# An antibody Fv against a glutathione S-transferase domain-containing protein

The surface that this Fv covers on its target, a glutathione S-transferase domain-containing protein, includes a helix bearing leucines, an isoleucine and an arginine. Nearby lie an arginine-rich loop, several acidic side chains, and a loop containing methionine and prolines.

Target sequence: MPKLPHIVHITERSLWEAAREAGTYEVSTRGRTLQEEGFIHFSTREQLPRIAALLYGDYEGPDELVVLVVDPALLGVPVRYDAMPPHGEEFPHVYGPVRVDAVVDVEPWG

Starting Fv: VH: QVQLVQSGAEVKKPGASVKVSCKASGYTFTSFLIHWVRQAPGQGLEWMGYIDPKNDRTKYNEKFKGKATMTSDTSASTAYMELSSLRSDDTAVYYCARDELLNLPLDYWGQGTTVTVSS VL: DIVMTQSPSTLSASVGDRVTITCKASQSIESYLAWYQQKPGKAPKLLISDASSLLSGVPSRFSGSGSGTEFTLTISSLQPDDFATYFCQQARQYPITFGQGTKLEIK

The predicted pose of the binder on its target:
Amino acid sequence: MPKLPHIVHITERSLWEAAREAGTYEVSTRGRTLQEEGFIHFSTREQLPRIAALLYGDYEGPDELVVLVVDPALLGVPVRYDAMPPHGEEFPHVYGPVRVDAVVDVEPWG
Amino acid sequence: QVQLVQSGAEVKKPGASVKVSCKASGYTFTSFLIHWVRQAPGQGLEWMGYIDPKNDRTKYNEKFKGKATMTSDTSASTAYMELSSLRSDDTAVYYCARDELLNLPLDYWGQGTTVTVSS
Amino acid sequence: DIVMTQSPSTLSASVGDRVTITCKASQSIESYLAWYQQKPGKAPKLLISDASSLLSGVPSRFSGSGSGTEFTLTISSLQPDDFATYFCQQARQYPITFGQGTKLEIK
Repeated sequence: MPKLPHIVHITERSLWEAAREAGTYEVSTRGRTLQEEGFIHFSTREQLPRIAALLYGDYEGPDELVVLVVDPALLGVPVRYDAMPPHGEEFPHVYGPVRVDAVVDVEPWG
Repeated sequence: QVQLVQSGAEVKKPGASVKVSCKASGYTFTSFLIHWVRQAPGQGLEWMGYIDPKNDRTKYNEKFKGKATMTSDTSASTAYMELSSLRSDDTAVYYCARDELLNLPLDYWGQGTTVTVSS
Repeated sequence: DIVMTQSPSTLSASVGDRVTITCKASQSIESYLAWYQQKPGKAPKLLISDASSLLSGVPSRFSGSGSGTEFTLTISSLQPDDFATYFCQQARQYPITFGQGTKLEIK
């Protein structure tokens, strides 16, 4: 099988730290959970700067922002590159909990 | 099946306020942003801002900060925009429109609400 | 803010003509561009996203192209239903901005 590129997810540091203790990360974007949305929204590295600006451009929360770098081969759940109609741009969607072991790096955003 | 149905036309005097509603159906209301876009007579389209019904977060075009207040009622699947201290140059058609995700094309639009401000 | 400039402002054409509308961005928007059709008294209707991705139900005579700062909307064989005003919109960043519109009129 071809090697899949790493995918990235911007989030608040406190959400990541809670996931490290729980063993899985289950928060999607806009404060939505995996349960509510059915997947966790990810980006490619090239897509991330724009998505971060859209999500957090005016962010004044108490927390630092971090980027979770995930190796899809370590996830154990489906990853699909989906476009949400009518938009044609595809984003990696993770259809299940992200095990903390699948997070190969955590980068500061800023 | 996706529909955004807006409240009816309004005629207001300068200094008054108006609250336009946008009732959504055919989809999960909290899964999408609701944007507001205005079109003054004979003019183009101008983005005013959005509300995220999931968490009530808003983003306003700087031009409309202090003029527009966007809210939502998830139990009624309805977004609202209130315009305060109306002036004659607030006369326009006001549209609500849906944003699928953090993508900026607006796939479904309400029919528009005409607000006329005159003495 | 990203300024979107359309040309021409008004275009007169006949049924069956091939027409092209141009949209220029003041800075690169990559392929993040949408096209809308608006008829008098009606809301805009999204035709194309991502510069070239045609929405379901939009006739195949519509096509979009371009990247960076210059984009075109083409109607390959104009039909009576196509006489309307067309807007481009950059979908790169907030604030969302639109072109000033191109009115397509029957000749």

Binder residues carry H: for the heavy chain or L: for the light chain, and target residues have no prefix. Numbering is sequential along each chain rather than by an antibody scheme. Each variant is made from and compared with the parent sequence, the best design at that point. All structures and binding effects here are computed estimates that experiments would have to confirm.

## Heavy-chain CDR3 and CDR2

The first variant, H:Glu100Gly, removes a CDR-H3 side chain that rests against Met84. The modelled interaction gets much weaker, and the Fv has no reliable placement on the target. In this sequence, the glutamate may support the loop's shape as well as supply a contact.

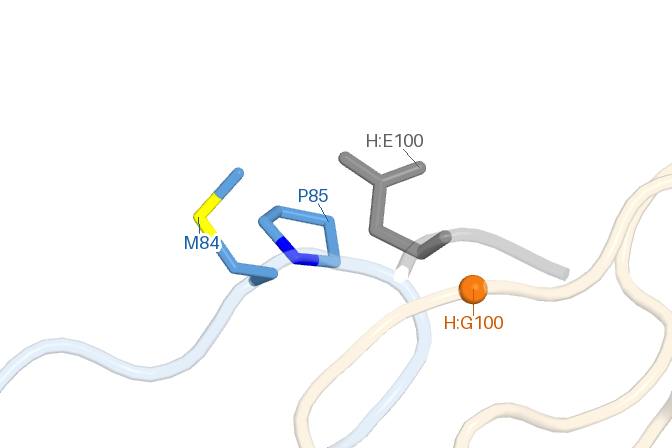
H:Glu100Gly is overlaid on the parent's pose near Met84 and Pro85, with the old side chain gray, the new residue orange and target residues blue. These views use one predicted model apiece and draw its polar contacts as dashes; the description keeps to bonds found in a majority of the models.

H:Asn55Thr alters a CDR-H2 residue that only grazes Arg30. The modelled interaction is essentially unchanged, and the parent sequence stays. Threonine brushes Arg30 just as lightly, which suggests that either small polar residue suits this spot.

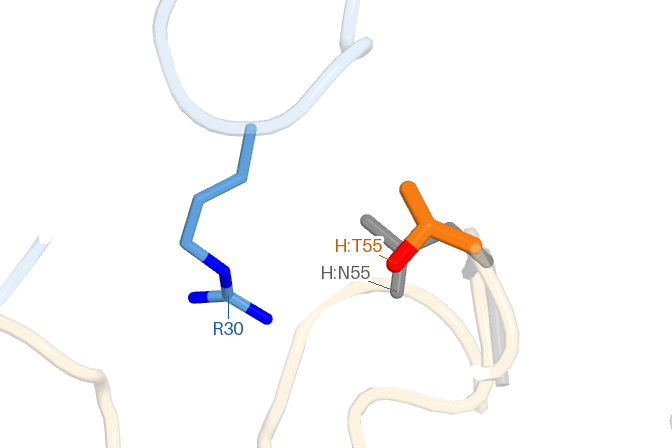
H:Asn55Thr is shown beside Arg30.

Combining H:Asn55Thr with H:Glu100Gly alters both the glancing contact with Arg30 and the packing against Met84. The result is a far weaker modelled interaction, with no dependable binding geometry. Given how each change behaves alone, the glycine is the likely cause.

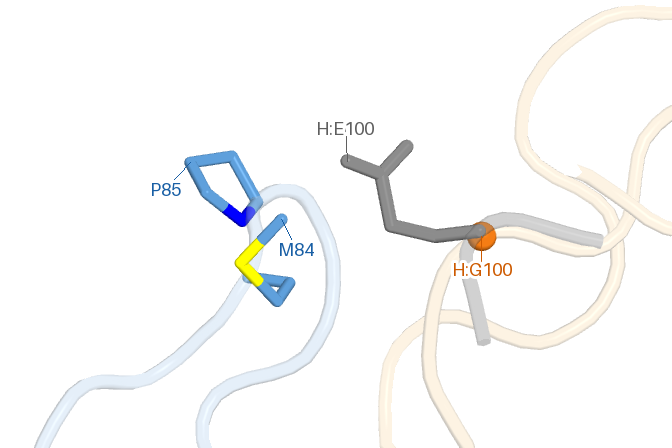
H:Glu100Gly from the paired variant is laid onto the parent's pose by Met84 and Pro85.

## Light-chain loops and their heavy-chain neighbours

L:Tyr32Phe takes the hydroxyl off a CDR-L1 ring that lies against Arg50 and Glu89 and hydrogen-bonds to the latter. The modelled interaction weakens. Phenylalanine keeps the ring's packing but cannot form the bond, which probably explains the loss. H:Asp107 and L:Leu55 also lose contact with Pro86.

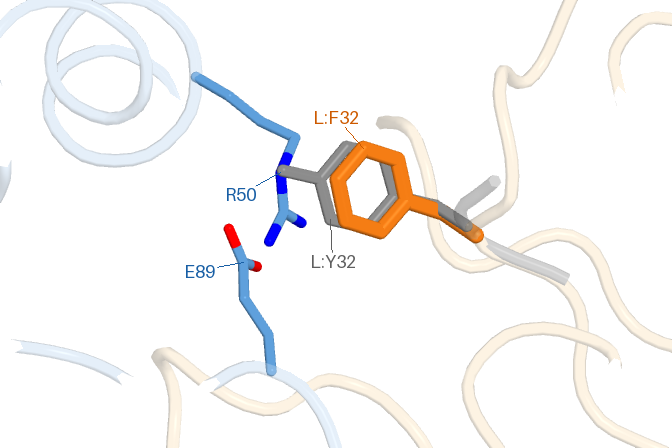
L:Tyr32Phe appears with Arg50 and Glu89.

The next variant pairs H:Arg57Phe, at a CDR-H2 residue just reaching target Leu55, with L:Leu55Val, at a CDR-L2 residue resting on Pro86. Together they make the modelled interaction much weaker. The phenylalanine only skims Arg30, and the shorter valine has no lasting contact. H:Thr30 and H:Ser31 lose their backbone hydrogen bonds to Arg30, although H:Tyr50 gains a bond to it and H:Asp52 gains a salt bridge to Arg32. This variant cannot apportion the loss between its changes.

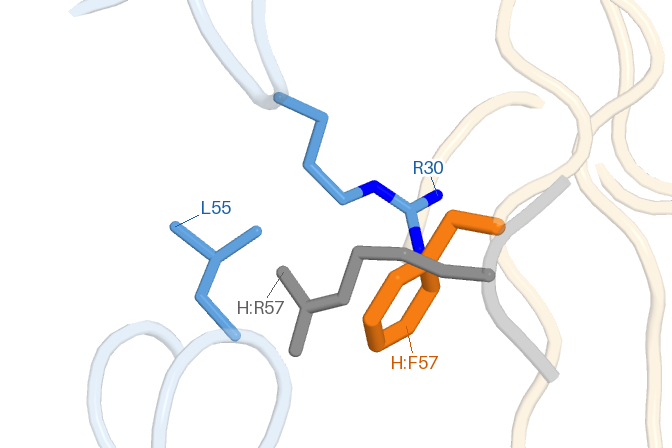
H:Arg57Phe is drawn with target Arg30 and Leu55.

L:Arg92Glu reverses a charge in CDR-L3, where the arginine lies against Arg50 despite their like charges and bonds to it through the backbone. Here the modelled interaction gets weaker. Glutamate retains the packing and the bond but forms no salt bridge, and H:Thr30 loses its bond to Arg30. The local contacts do not readily explain the decline.

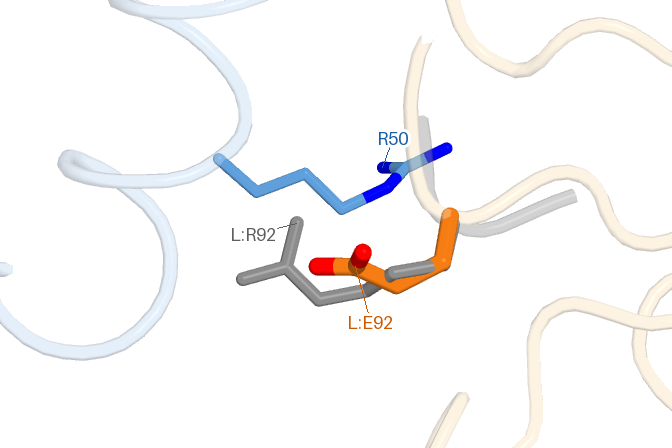
L:Arg92Glu is shown next to Arg50.

Back in CDR-H3, H:Glu100Ser puts a small polar residue in place of the glutamate touching Met84. The modelled interaction weakens sharply, leaving the binding orientation uncertain. Since serine fares like glycine in this parent sequence, glycine's flexibility is unlikely to be the whole explanation.

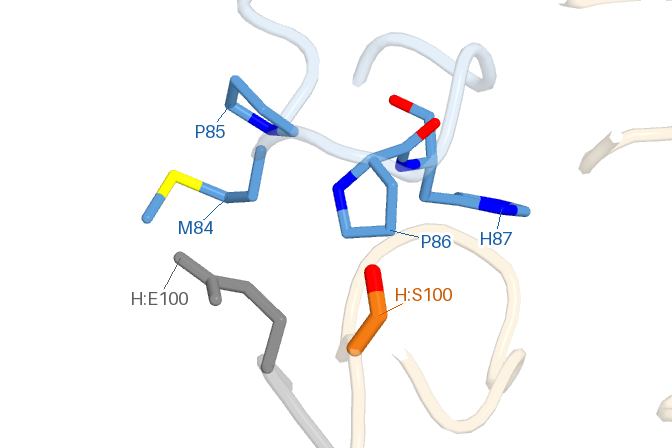
H:Glu100Ser is superimposed on the parent's pose beside Met84, Pro85, Pro86 and His87.

L:Arg92Lys keeps the positive charge of the arginine that leans on Arg50 and bonds to it. The strength of the modelled interaction hardly moves, and the change is not kept. Lysine preserves the backbone bond without the packing, so that side-chain contact appears dispensable.

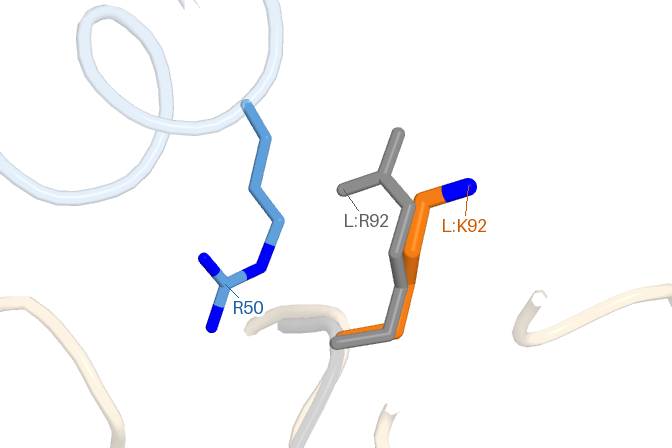
L:Arg92Lys is pictured with Arg50.

## CDR-H2 and the contacts around the helix

H:Asn55Thr, at the residue grazing Arg30, now accompanies H:Lys59Arg, which replaces a lysine salt-bridged to Asp58. The modelled interaction gets stronger, and both changes enter the parent sequence. H:Arg59 keeps the salt bridge, lies against Asp58 and hydrogen-bonds to the backbone of Leu54, while the threonine still only brushes Arg30. Because the threonine alone is neutral, the gain probably comes from arginine's broad guanidinium group, which can reach several partners.

Elsewhere, H:Asp52 pairs with Arg32, H:Asn103 meets Pro85 and L:Leu55 meets His87. The backbone bonds from H:Thr30 and H:Ser31 to Arg30 disappear, as does the contact of H:Asp107 with Pro86.

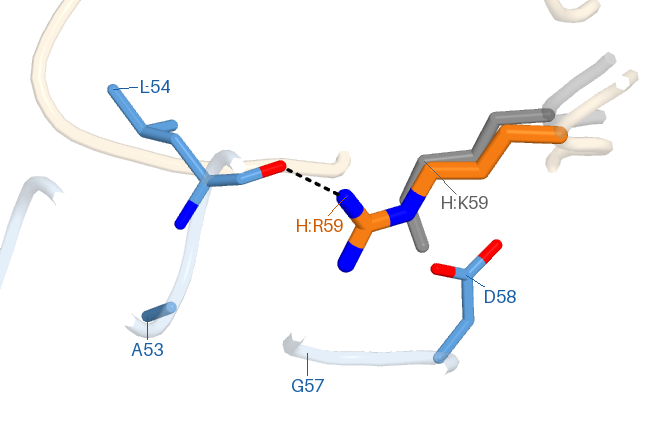
H:Lys59Arg is shown among Ala53, Leu54, Gly57 and Asp58.

On this new parent sequence, H:Glu100Gly again removes the side chain lying against Met84. The modelled interaction becomes far weaker, and no trustworthy arrangement of the complex emerges. The CDR-H2 changes apparently do not compensate for losing the glutamate.

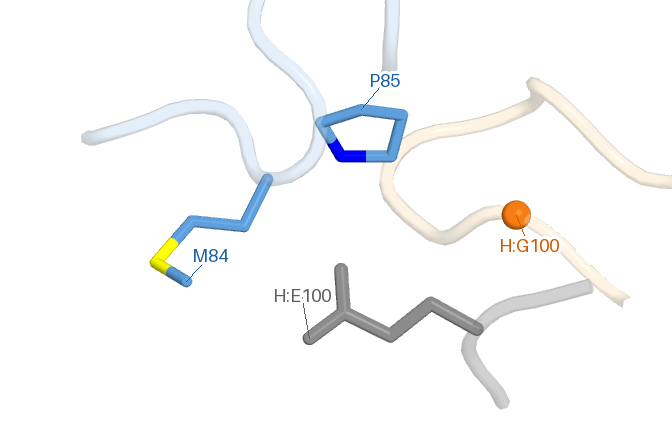
H:Glu100Gly is placed on the updated parent's pose near Met84 and Pro85.

H:Leu33Phe enlarges a CDR-H1 residue in contact with Arg30, while L:Tyr32Phe removes the hydroxyl bonded to Glu89. With both, the modelled interaction is weaker. H:Phe33 scarcely reaches Arg30, and L:Phe32 stays against Arg50 and Glu89 without the bond. The light-chain change is unfavorable alone and could account for this, leaving the effect of H:Leu33Phe unresolved.

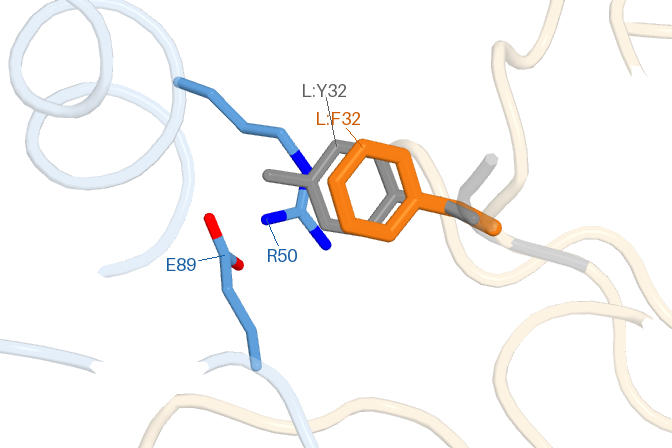
L:Tyr32Phe from this pair is drawn with Arg50 and Glu89.

H:Phe32Tyr adds a hydroxyl to a CDR-H1 ring that has no persistent target contact. This leaves the modelled interaction about where it was, and phenylalanine is retained. Tyrosine finds no steady partner either, so its hydroxyl seems to add nothing.

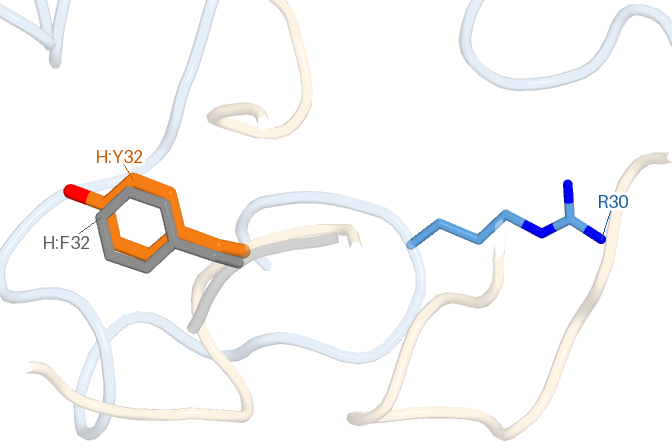
H:Phe32Tyr is shown with Arg30.

H:Leu102Val shortens a CDR-H3 side chain nestled among target His41, Ile51, Leu54 and Leu55. The modelled interaction holds steady, and the parent sequence keeps leucine. Valine touches Ile51, Leu55 and Phe91, while H:Asn103 leaves Pro85 and L:Ser49 loses a bond to the His87 backbone. This largely hydrophobic patch seems to accept either aliphatic residue.

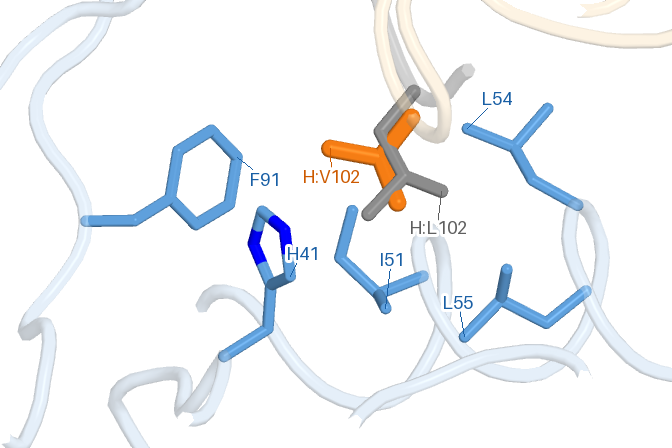
H:Leu102Val appears among target His41, Ile51, Leu54, Leu55 and Phe91.

H:Arg57Phe, this time alone, replaces an arginine that now bonds to the backbone of target Leu55 and forms a salt bridge with Asp58. A weaker modelled interaction follows. Phenylalanine makes only a marginal contact with Asp58, and packing is lost between H:Arg59 and Asp58 and between H:Asn103 and Pro85. This acidic edge probably favors a charged hydrogen-bond donor over a nonpolar ring.

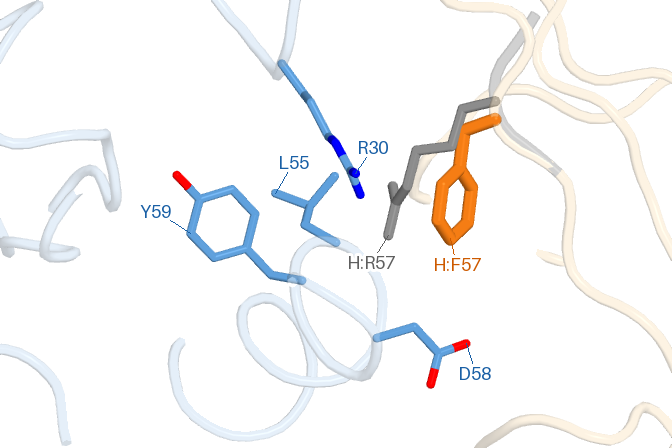
H:Arg57Phe is pictured with target Arg30, Leu55, Asp58 and Tyr59.

## The CDR3 loops and their surroundings

H:Asp99Ser removes a negative charge from a CDR-H3 position with no sustained target contact. The modelled interaction strengthens, and the change is carried forward. Serine also stays clear of the target, but H:Thr55 now meets Gly31 and L:Ser53 meets His87. Meanwhile H:Asn103 loses its contacts with Met84 and Pro85, and L:Ser49 its bond to His87. These exchanges offer no clear explanation, and the effect may be indirect, through loop shape or charge.

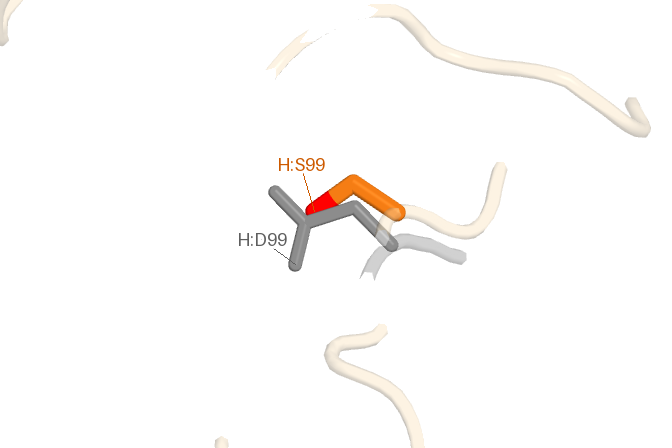
H:Asp99Ser is shown with no target residue near enough to draw.

L:Ala91His enlarges a CDR-L3 residue whose backbone hydrogen-bonds to Arg50. There is no appreciable shift in the modelled interaction, so alanine stays. Histidine keeps the bond, although L:Ser53 loses contact with His87. A contact made through the backbone plausibly leaves some freedom in the side chain.

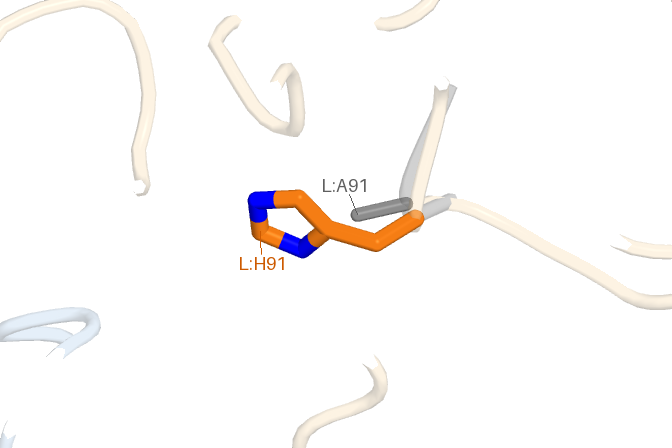
L:Ala91His appears alone, with no target residue within drawing range.

With H:Ser99 in the parent sequence, H:Glu100Gly removes the glutamate that still rests on Met84. The modelled interaction gets stronger, and the glycine is kept. It only skims Met84 and Pro85, but H:Phe32 settles against Pro85 and H:Leu102 against Phe91. H:Leu101 leaves Thr29, and L:Ser53 leaves His87.

Only H:Asp99Ser separates this variant from the previous one carrying the glycine, so the predicted effect depends on that neighbour. One interpretation is that, without the aspartate, the loop can use the freed space to seat nearby hydrophobic residues.

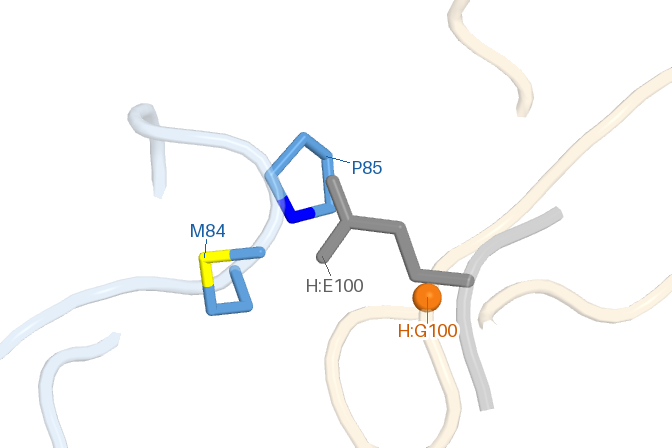
H:Glu100Gly is shown beside Met84 and Pro85.

H:Asp52Trp and H:Leu101Glu together replace an aspartate salt-bridged to Arg32 and a leucine lying against the same arginine. The pair weakens the modelled interaction and is not kept. Tryptophan lies against Arg30 and Arg32, while glutamate bonds to Thr29 and touches both it and target Leu55. Losing the salt bridge or placing a charge beside a hydrophobic patch could be responsible, but neither change is tested alone.

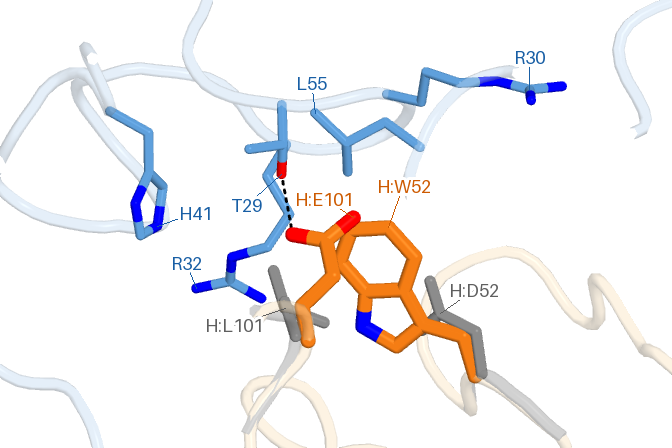
H:Asp52Trp and H:Leu101Glu are drawn with target Thr29, Arg30, Arg32, His41 and Leu55.

## The interface as a whole

The best design carries H:Asn55Thr, H:Lys59Arg, H:Asp99Ser and H:Glu100Gly. Its modelled interaction is much stronger than that of the starting Fv, and its interface is predicted with confidence.

Final Fv: VH: QVQLVQSGAEVKKPGASVKVSCKASGYTFTSFLIHWVRQAPGQGLEWMGYIDPKTDRTRYNEKFKGKATMTSDTSASTAYMELSSLRSDDTAVYYCARSGLLNLPLDYWGQGTTVTVSS VL: DIVMTQSPSTLSASVGDRVTITCKASQSIESYLAWYQQKPGKAPKLLISDASSLLSGVPSRFSGSGSGTEFTLTISSLQPDDFATYFCQQARQYPITFGQGTKLEIK

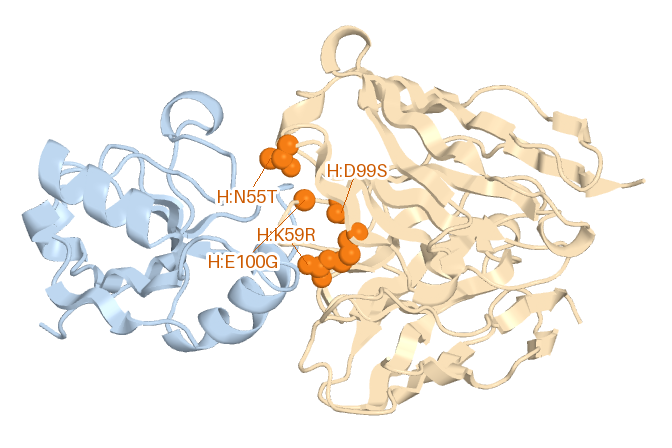
The whole complex shows the target in pale blue, the binder in pale orange and the changed side chains as orange spheres.

At the target's helix, the predictions favor hydrophobic cover. An aliphatic residue at H:102 meets Ile51, Leu55 and nearby Phe91, while H:Leu104 and L:Tyr94 cover Leu54. Arg50 is held by backbone bonds from H:102, L:91 and L:92, and by L:Tyr32, whose hydroxyl bonds to Glu89.

Around that centre, they favor arginines at H:57 and H:59, facing Asp58 and the Leu54 backbone. H:Asp52 and H:Lys54 supply complementary charges to Arg32 and Glu36. Near Met84 and Pro85, the preferred arrangement is serine at H:99 with glycine at H:100, where H:Phe32 provides the packing.

The predictions argue against shrinking H:Glu100 while H:Asp99 remains, removing the L:Tyr32 hydroxyl, placing phenylalanine at H:57 or glutamate at L:92, and combining H:Asp52Trp with H:Leu101Glu.